# Fitting a nanobody to the helical face of HigA

How can a binder cover a patch of aromatic rings while satisfying the polar groups around it? That is the problem posed by this site on a bacterial HigA-family addiction module antidote protein. Burying hydrocarbon is generally favorable, but each polar group stripped of water needs a new partner.

The binder is a 118-residue nanobody, numbered sequentially like the target, without an antibody numbering scheme. All structures and outcomes here are computed, with no laboratory measurement.

Target sequence: MTAKRPSKSRVRMSHPGAILRDNFLKTHGLSVYRVAKEIGVPLPRLNDIILAKRGISAEMGVLLARYFGTSEDFFVNLQGDFDRRNAERALKVRLAAIRPVVCRRN

Starting nanobody: EVQLVESGGGLVQPGGSLRLSCAASDYISRFFNIGWYRQAPGKGREFVAAIVGTDIADYADSVKGRFTISRDNSKNTVYLQMNSLRAEDTAVYYCAARERPGTPYKYWGQGTQVTVSS

Co-folded model of the target and the binder:
């Protein structure tokens, strides 16, 4: 039986772009076009994030935070949490083999 | 006109807990941002926590892991569960809201006092 990719809906529900689309734009009638215009970024750049084709950079993160009135690191941390969780999942076996550094008892 | 009314403040010892409530006179789903600010004596008003957009919780670094914001849309109420309280959490806590990004916070409660003292 072949390993199955996570479903697109599951990945999109946790992807920063899906959160931005579903929790910040859709329910309050904000279009990608309007947000891109108001924060001064190219529409394709923001659209790629919404479509989960691109991560949220530090620059984009602070612009979105100012616009939506979140803490300044909210969107950067959202991206970082996503990337960290994916890395932990992909590296589970390798991480189990690494011994943490410990202080020597003298 | 939308009104916000805070309750649940009081005096607690360090390490204690309190739960604040903010009751709104209208649907809280109309607000893009609704949450909590606080002001200690002689200091400016500072962000504590908010629900942003649809059910996204956002916290100031100083309260992460200790405070939890939540809401009950059927009661038009936002809650702030405050655990592991410290003396520096002493302040008047205000409920605040705005309808859209890019606009000032328009709605403010009158505040509820939280005092953390041994």
């Amino acid at each position: 039986m072949t390993a199955k990719r996570p479903s697109k809906s599951r990945v999109r529900m946790s992807h920063p772009g899906a959160i931005l689309r579903d929790n910040f734009l859709k329910t309050h009638g904000l279009s990608v076009y309007r947000v891109a215009k108001e924060i001064g970024v190219p529409l394709p750049r923001l659209n790629d994030i919404i479509l989960a084709k691109r991560g949220i950079s530090a620059e984009m993160g602070v612009l979105l935070a100012r616009y939506f009135g979140t803490s300044e690191d909210f969107f950067v941390n959202l991206q970082g949490d996503f990337d960290r969780r994916n890395a932990e999942r992909a590296l589970k076996v390798r991480l189990a083999a690494i011994r943490p550094v410990v202080c020597r008892r003298n | 006109e939308v009104q916000l009314v805070e309750s649940g403040g009081g005096l607690v010892q360090p390490g204690g807990s309190l739960r604040l409530s903010c009751a709104a006179s209208d649907y809280i789903s109309r607000f893009f941002n609704i949450g909590w600010y606080r002001q200690a004596p002689g200091k400016g008003r500072e962000f504590v926590a908010a629900i942003v957009g649809t059910d996204i919780a956002d916290y100031a670094d100083s309260v992460k892991g200790r405070f939890t914001i939540s809401r009950d849309n059927s009661k038009n109420t936002v809650y702030l569960q405050m655990n592991s309280l410290r003396a520096e959490d002493t302040a008047v806590y205000y409920c605040a809201a705005r309808e859209r990004p890019g606009t000032p916070y328009k709605y403010w409660g009158q505040g509820t006092q939280v005092t953390v003292s041994s």

Initially, binder Phe32 in CDR1 and Val52 and Ile56 in CDR2 meet target Phe24, while Pro101 in CDR3 rests on target Leu30, Tyr67 and Phe68. Binder Asn33, Thr54, Asp58 and Arg98 supply hydrogen bonds. Each design makes substitutions in the template, the best binder so far.

## 1. F32L + I56L

Is the F32L + I56L variant worth pursuing for binding?

Prediction: Yes, it binds better.

Binder Leu32 keeps the ring's contacts with target His28 and Phe68 but gives up Phe24. Leu56, like isoleucine, lies against target Asn23, Phe24 and Phe74, and binder Val52 now reaches Phe74 too. The leucines may let the hydrophobic surfaces settle together, though their contributions cannot be separated. Both enter the template.

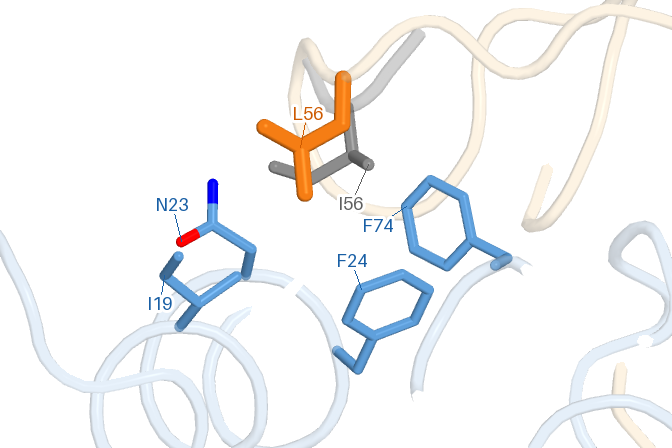
I56L near target Ile19, Asn23, Phe24 and Phe74, with the old side chain gray, the new one orange and target residues blue. Only one of the repeated predictions is pictured each time, with dashes for its possible hydrogen bonds; a bond that most other predictions lack is treated as absent in the text.

## 2. V52E + R98K

Is V52E + R98K a stronger binder than the template?

Prediction: No, far weaker.

The model cannot place this variant reliably. In the template, binder Val52 sits against target Phe24, Thr70 and Phe74, where burying a carboxylate would probably be costly. Lysine in CDR3 might also miss Arg98's hydrogen bond to the target Tyr67 backbone. Neither substitution is kept.

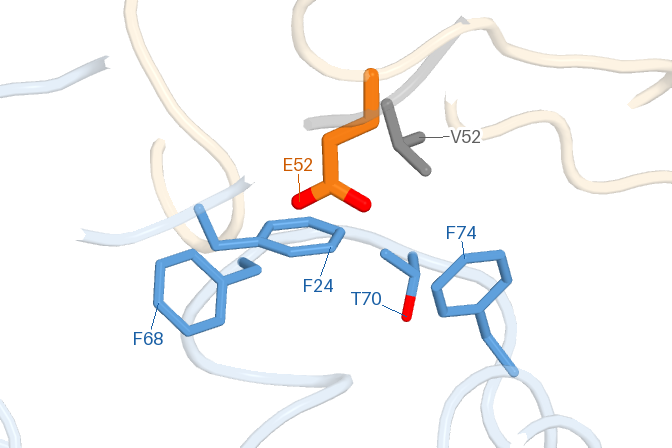
V52E laid onto the template's pose, near target Phe24, Phe68, Thr70 and Phe74.

## 3. D58V + G102A

Does D58V + G102A raise binding?

Prediction: It doesn't; it lowers it sharply.

No dependable binding geometry emerges. Binder Asp58 hydrogen-bonds to both the side chain and backbone of target Ser71, which valine's side chain cannot do. That seems the likelier cause, since Gly102 in CDR3 only grazes target Tyr67. The template stands.

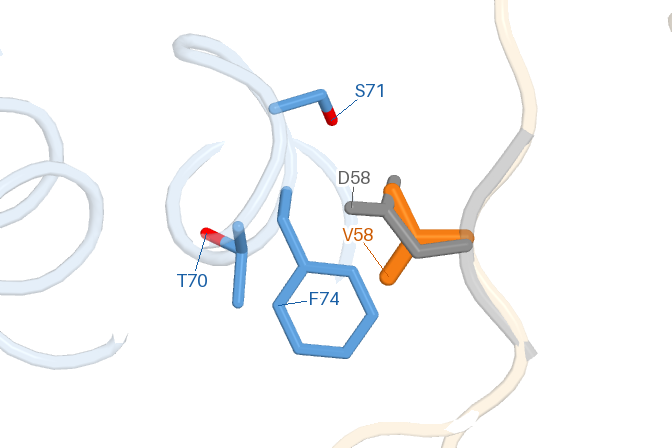
D58V laid onto the template's pose, near target Thr70, Ser71 and Phe74.

## 4. T54K + Y105R

Does T54K + Y105R make the binder–target association less stable?

Prediction: No, association becomes more stable.

Binder Thr54 hydrogen-bonds to target Thr27 and the Asn23 backbone. Lys54 instead lies against both residues and pairs its backbone with Asn23's. In CDR3, Tyr105 only brushes target Gly69, and Arg105 finds no lasting partner. The contacts point toward position 54, without isolating it. Both substitutions join the template.

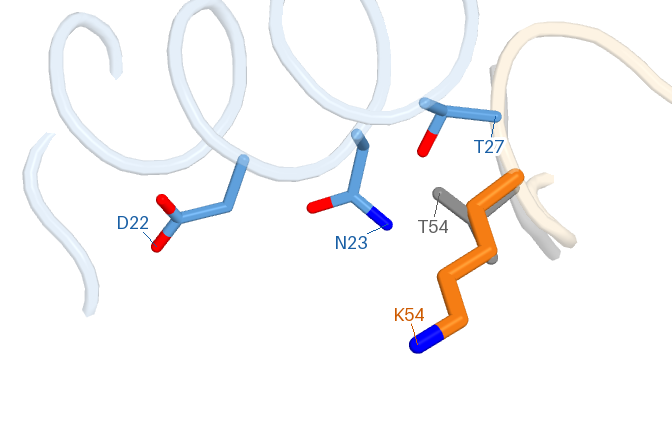
T54K near target Asp22, Asn23 and Thr27.

## 5. N33D + D58E

Is N33D + D58E worth pursuing for binding?

Prediction: No, it binds much worse.

The model settles on no clear arrangement. Binder Asn33 hydrogen-bonds to the target Phe68 backbone, and aspartate lacks its amide donor. Glu58 meanwhile lengthens the side chain that meets target Ser71. Either could upset the fit, and neither is retained.

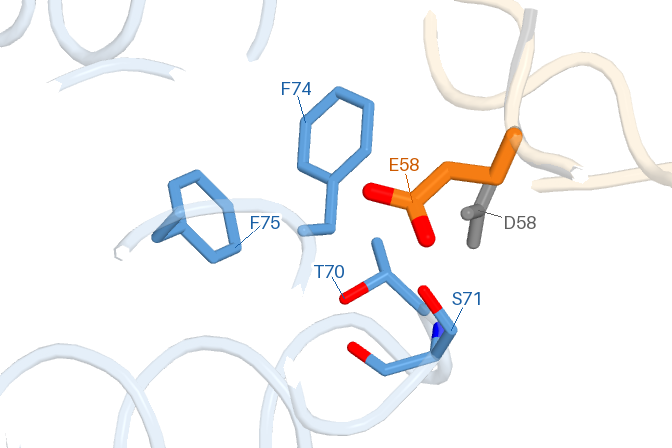
D58E laid onto the template's pose, near target Thr70, Ser71, Phe74 and Phe75.

## 6. L56V + P101A

Is L56V + P101A a stronger binder than the template?

Prediction: No, weaker.

Binder Val56 still touches target Asn23 and Phe74 but falls short of Phe24. Ala101 keeps target Tyr67 and picks up Phe68, while losing proline's contact with Leu30. Both side chains shrink, so thinner hydrophobic coverage is a plausible explanation. The template is unchanged.

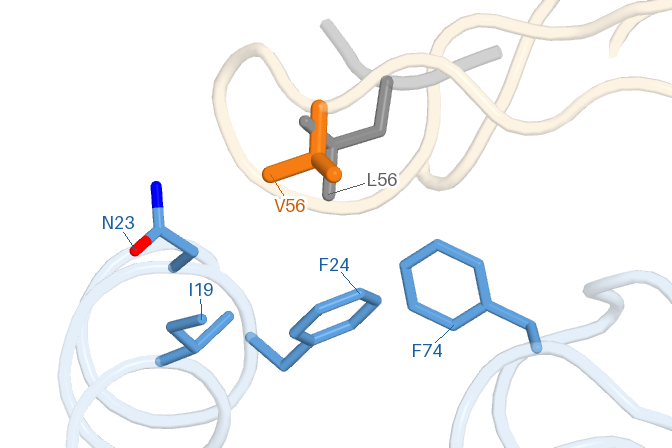
L56V near target Ile19, Asn23, Phe24 and Phe74.

## 7. N33R + G53D

Does N33R + G53D raise binding?

Prediction: It doesn't; it lowers it greatly.

The variant's placement is too uncertain to read contacts from. Arginine is much longer than binder Asn33 and may not fit against the target Phe68 backbone. Aspartate adds bulk and charge where Gly53 in CDR2 skims target Asn23, Phe24 and His28. Both are discarded.

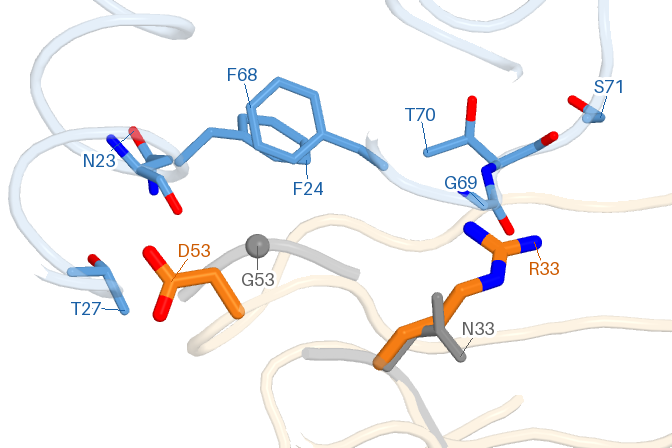
N33R + G53D laid onto the template's pose, near target Asn23, Phe24, Thr27 and Phe68 through Ser71.

## 8. A57S + D58T

Does A57S + D58T make the association less stable?

Prediction: Yes, far less stable.

No trustworthy complex is found. Binder Ala57 has only a glancing contact with target Phe74, so suspicion falls mainly on position 58. Threonine can form hydrogen bonds, but its hydroxyl may not replace aspartate's two-point hold on target Ser71. The template stays.

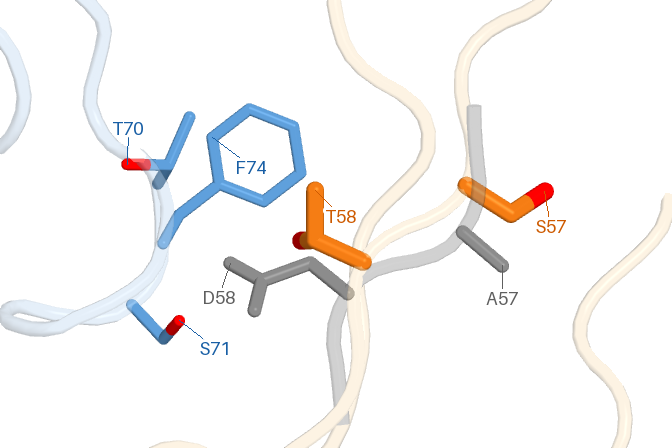
A57S + D58T near target Thr70, Ser71 and Phe74.

## 9. L32I + K54A

Is L32I + K54A worth pursuing for binding?

Prediction: Not for binding; it is essentially unchanged.

The binder shifts, yet Ile32 still meets target His28 and Phe68. Ala54 preserves the backbone hydrogen bond to target Asn23 and the contacts with Asn23 and Thr27. Lysine's length and charge therefore seem dispensable, unless the two substitutions offset each other. The template keeps Leu32 and Lys54.

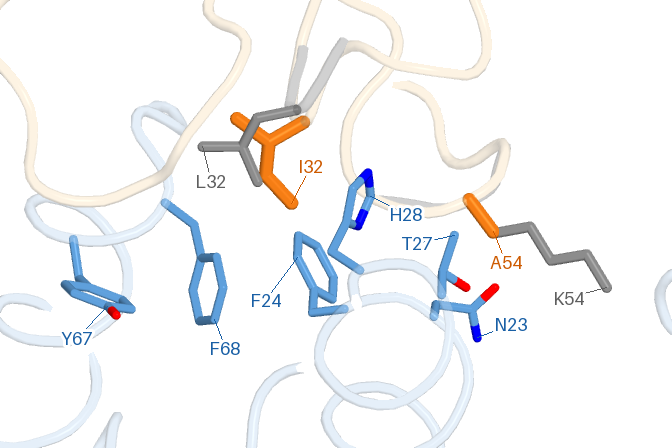
L32I + K54A near target Asn23, Phe24, Thr27, His28, Tyr67 and Phe68.

## 10. V52I + R105Y

Is V52I + R105Y a stronger binder than the template?

Prediction: No, much weaker.

The model offers no convincing placement. Binder Tyr105 was already accommodated in the starting design, and Arg105 has no persistent contact to lose, which casts suspicion on Ile52. Even one extra carbon may crowd the space between target Phe24, Thr70 and Phe74. Neither change carries forward.

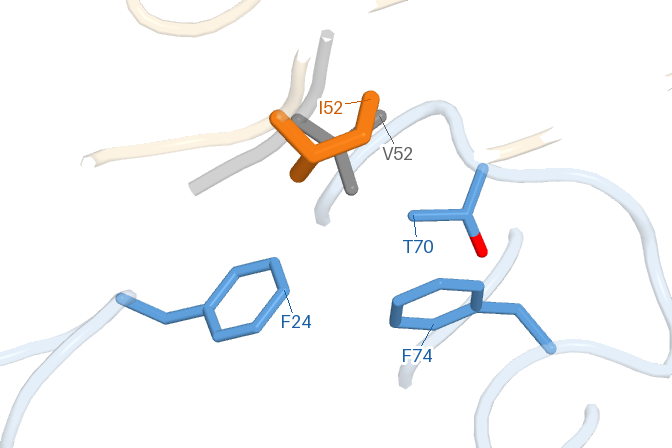
V52I near target Phe24, Thr70 and Phe74.

## 11. K54Q + G102E

Does K54Q + G102E raise binding?

Prediction: It doesn't; binding is about flat.

The binder repositions. Gln54 keeps target Thr27 but loses Asn23, which now hydrogen-bonds to binder Asp55 and the Gly53 backbone. Glu102 forms a salt bridge with target Arg34, replacing glycine's backbone hydrogen bond to Tyr67. Gains and losses appear to cancel, and the template remains.

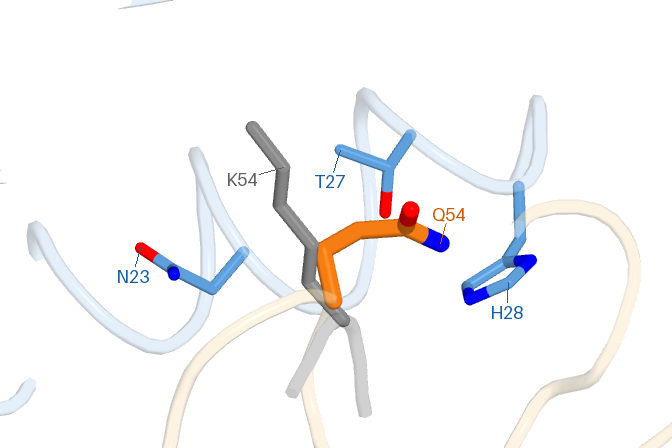
K54Q near target Asn23, Thr27 and His28.

## 12. L32I + D58E

Does L32I + D58E make the association less stable?

Prediction: Yes, association becomes less stable.

Binder Ile32 keeps target His28 and Phe68, as in design 9. Glu58 preserves both hydrogen bonds to target Ser71, but brings its negative charge close to target Asp73. Repulsion there may explain the decline, even though binder Asp61 is no longer near Asp73. Both substitutions are dropped.

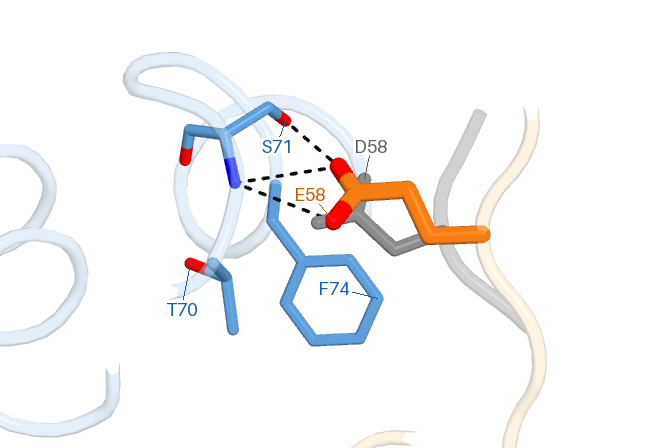
D58E near target Thr70, Ser71 and Phe74.

## 13. L56I + D58E

Is L56I + D58E worth pursuing for binding?

Prediction: No, it binds far worse.

Binder Glu58 again hydrogen-bonds to target Ser71 and approaches Asp73. Ile56 touches the same target residues as leucine: Asn23, Phe24 and Phe74. The steeper fall than in design 12 hints that leucine's shape suits position 56 better, but the contacts do not explain the gap. The template holds.

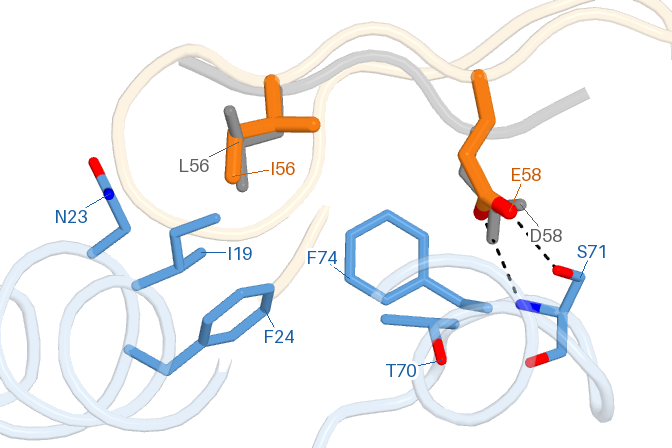
L56I + D58E near target Ile19, Asn23, Phe24, Thr70, Ser71 and Phe74.

## 14. G102L + R105Y

Is G102L + R105Y a stronger binder than the template?

Prediction: Yes, stronger.

Binder Leu102 keeps glycine's backbone hydrogen bond to target Tyr67 and adds side-chain packing against Tyr67 and Glu38. Tyr105 merely skims target Gly69, while binder framework residue Lys64 gains a salt bridge to target Asp73. The added packing and ion pair plausibly help, though neither substitution is tested alone. Both pass into the template.

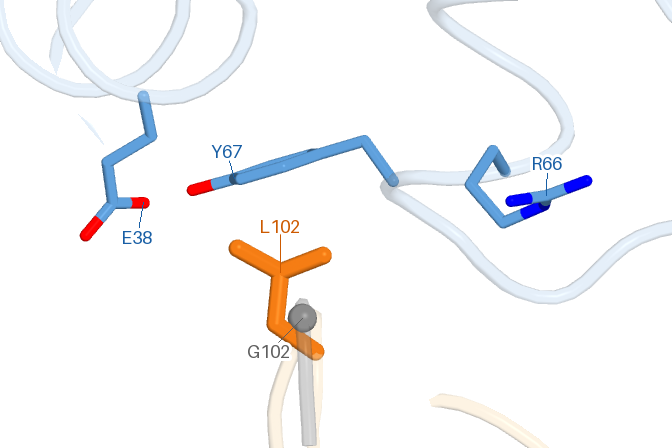
G102L near target Glu38, Arg66 and Tyr67.

## 15. L56N + L102G

Does L56N + L102G raise binding?

Prediction: It doesn't; it lowers it.

Binder Asn56 gains a hydrogen bond to target Asn23 and still touches Phe74, but loses Phe24. Gly102 makes no sustained contact, giving up target Glu38 and Tyr67. The new hydrogen bond apparently cannot repay these losses. The template keeps both leucines.

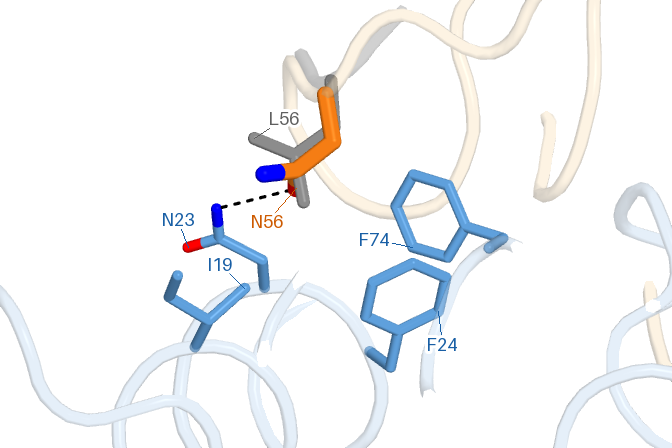
L56N near target Ile19, Asn23, Phe24 and Phe74.

## 16. G53P + P101E

Does G53P + P101E make the association less stable?

Prediction: Yes, much less stable.

Binder Gly53 makes a backbone hydrogen bond to target His28; proline, which has no backbone NH, loses that contact. Glu101 leaves target Leu30, Tyr67 and Phe68 for Ser31, Val32 and Tyr33, hydrogen-bonding to the backbone of the last two. In the shifted complex, binder Asn33 loses target Phe68, and Val52 loses Thr70 and Phe74. The new contacts seem a poor exchange, and the template is retained.

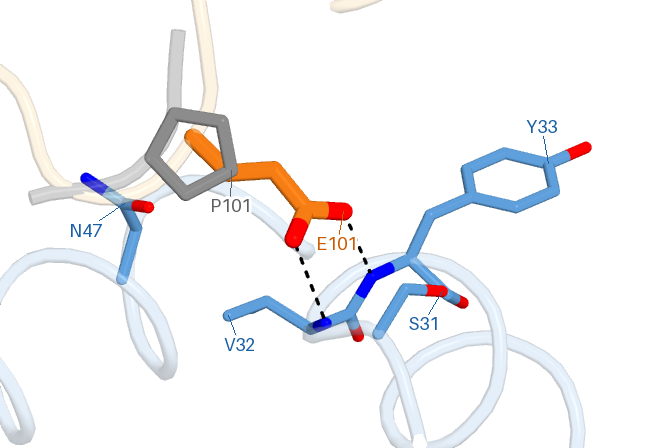
P101E near target Ser31, Val32, Tyr33 and Asn47, with the old binder laid onto the new pose.

## 17. G53Q + P101K

Is G53Q + P101K worth pursuing for binding?

Prediction: No, it binds far worse.

The model cannot position the binder with any certainty. Glutamine may crowd the close approach of binder Gly53 to target His28. Lysine replaces Pro101's rigid ring with a flexible, charged chain beside hydrophobic target Leu30, Tyr67 and Phe68. Either could be responsible, and neither is adopted.

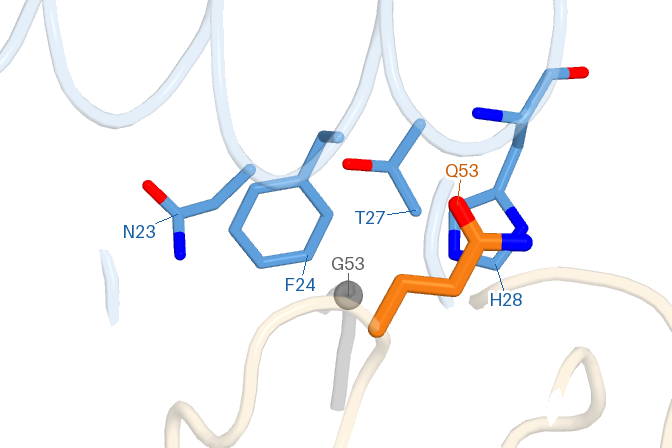
G53Q laid onto the template's pose, near target Asn23, Phe24, Thr27 and His28.

## What this target asks of a binder

The best overall is design 14, carrying F32L + T54K + I56L + G102L, with position 105 back at tyrosine. It is predicted to bind far better than the starting nanobody, and its interface is modelled with confidence.

Final nanobody: EVQLVESGGGLVQPGGSLRLSCAASDYISRFLNIGWYRQAPGKGREFVAAIVGKDLADYADSVKGRFTISRDNSKNTVYLQMNSLRAEDTAVYYCAARERPLTPYKYWGQGTQVTVSS

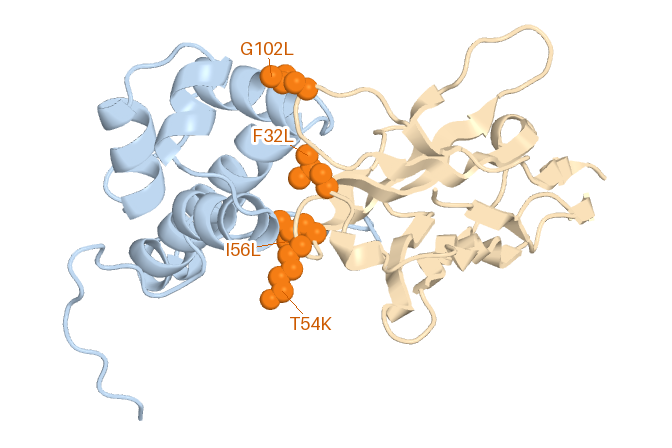
The final complex, with the target pale blue, the binder pale orange and side chains that differ from the start as orange spheres.

The predictions favor closely fitted aliphatic side chains over the target's aromatic rings. Binder Val52 and Leu56 cover target Phe24 and Phe74, Leu32 meets His28 and Phe68, and Pro101 and Leu102 cover the surface around Tyr67.

They also favor short polar side chains at two anchors: binder Asn33 at the target Phe68 backbone and Asp58 at Ser71. Binder Arg98 adds hydrogen bonds to the target Tyr67 and Phe68 backbone, and Gly53 lets the binder's backbone approach His28. There seems to be more freedom at binder position 54, where alanine and glutamine can stand in for lysine, and at 32, which accepts isoleucine.

Because substitutions come in pairs, advice on any one position remains an inference. With that caution, the predictions argue against enlarging or charging binder Val52, replacing Asn33 or Gly53, shrinking Leu56 or making it polar, and putting a charge at position 101. The most repeated warning concerns Asp58: every design that replaces it is predicted to bind worse, even with glutamate, which keeps the charge but can carry it toward target Asp73.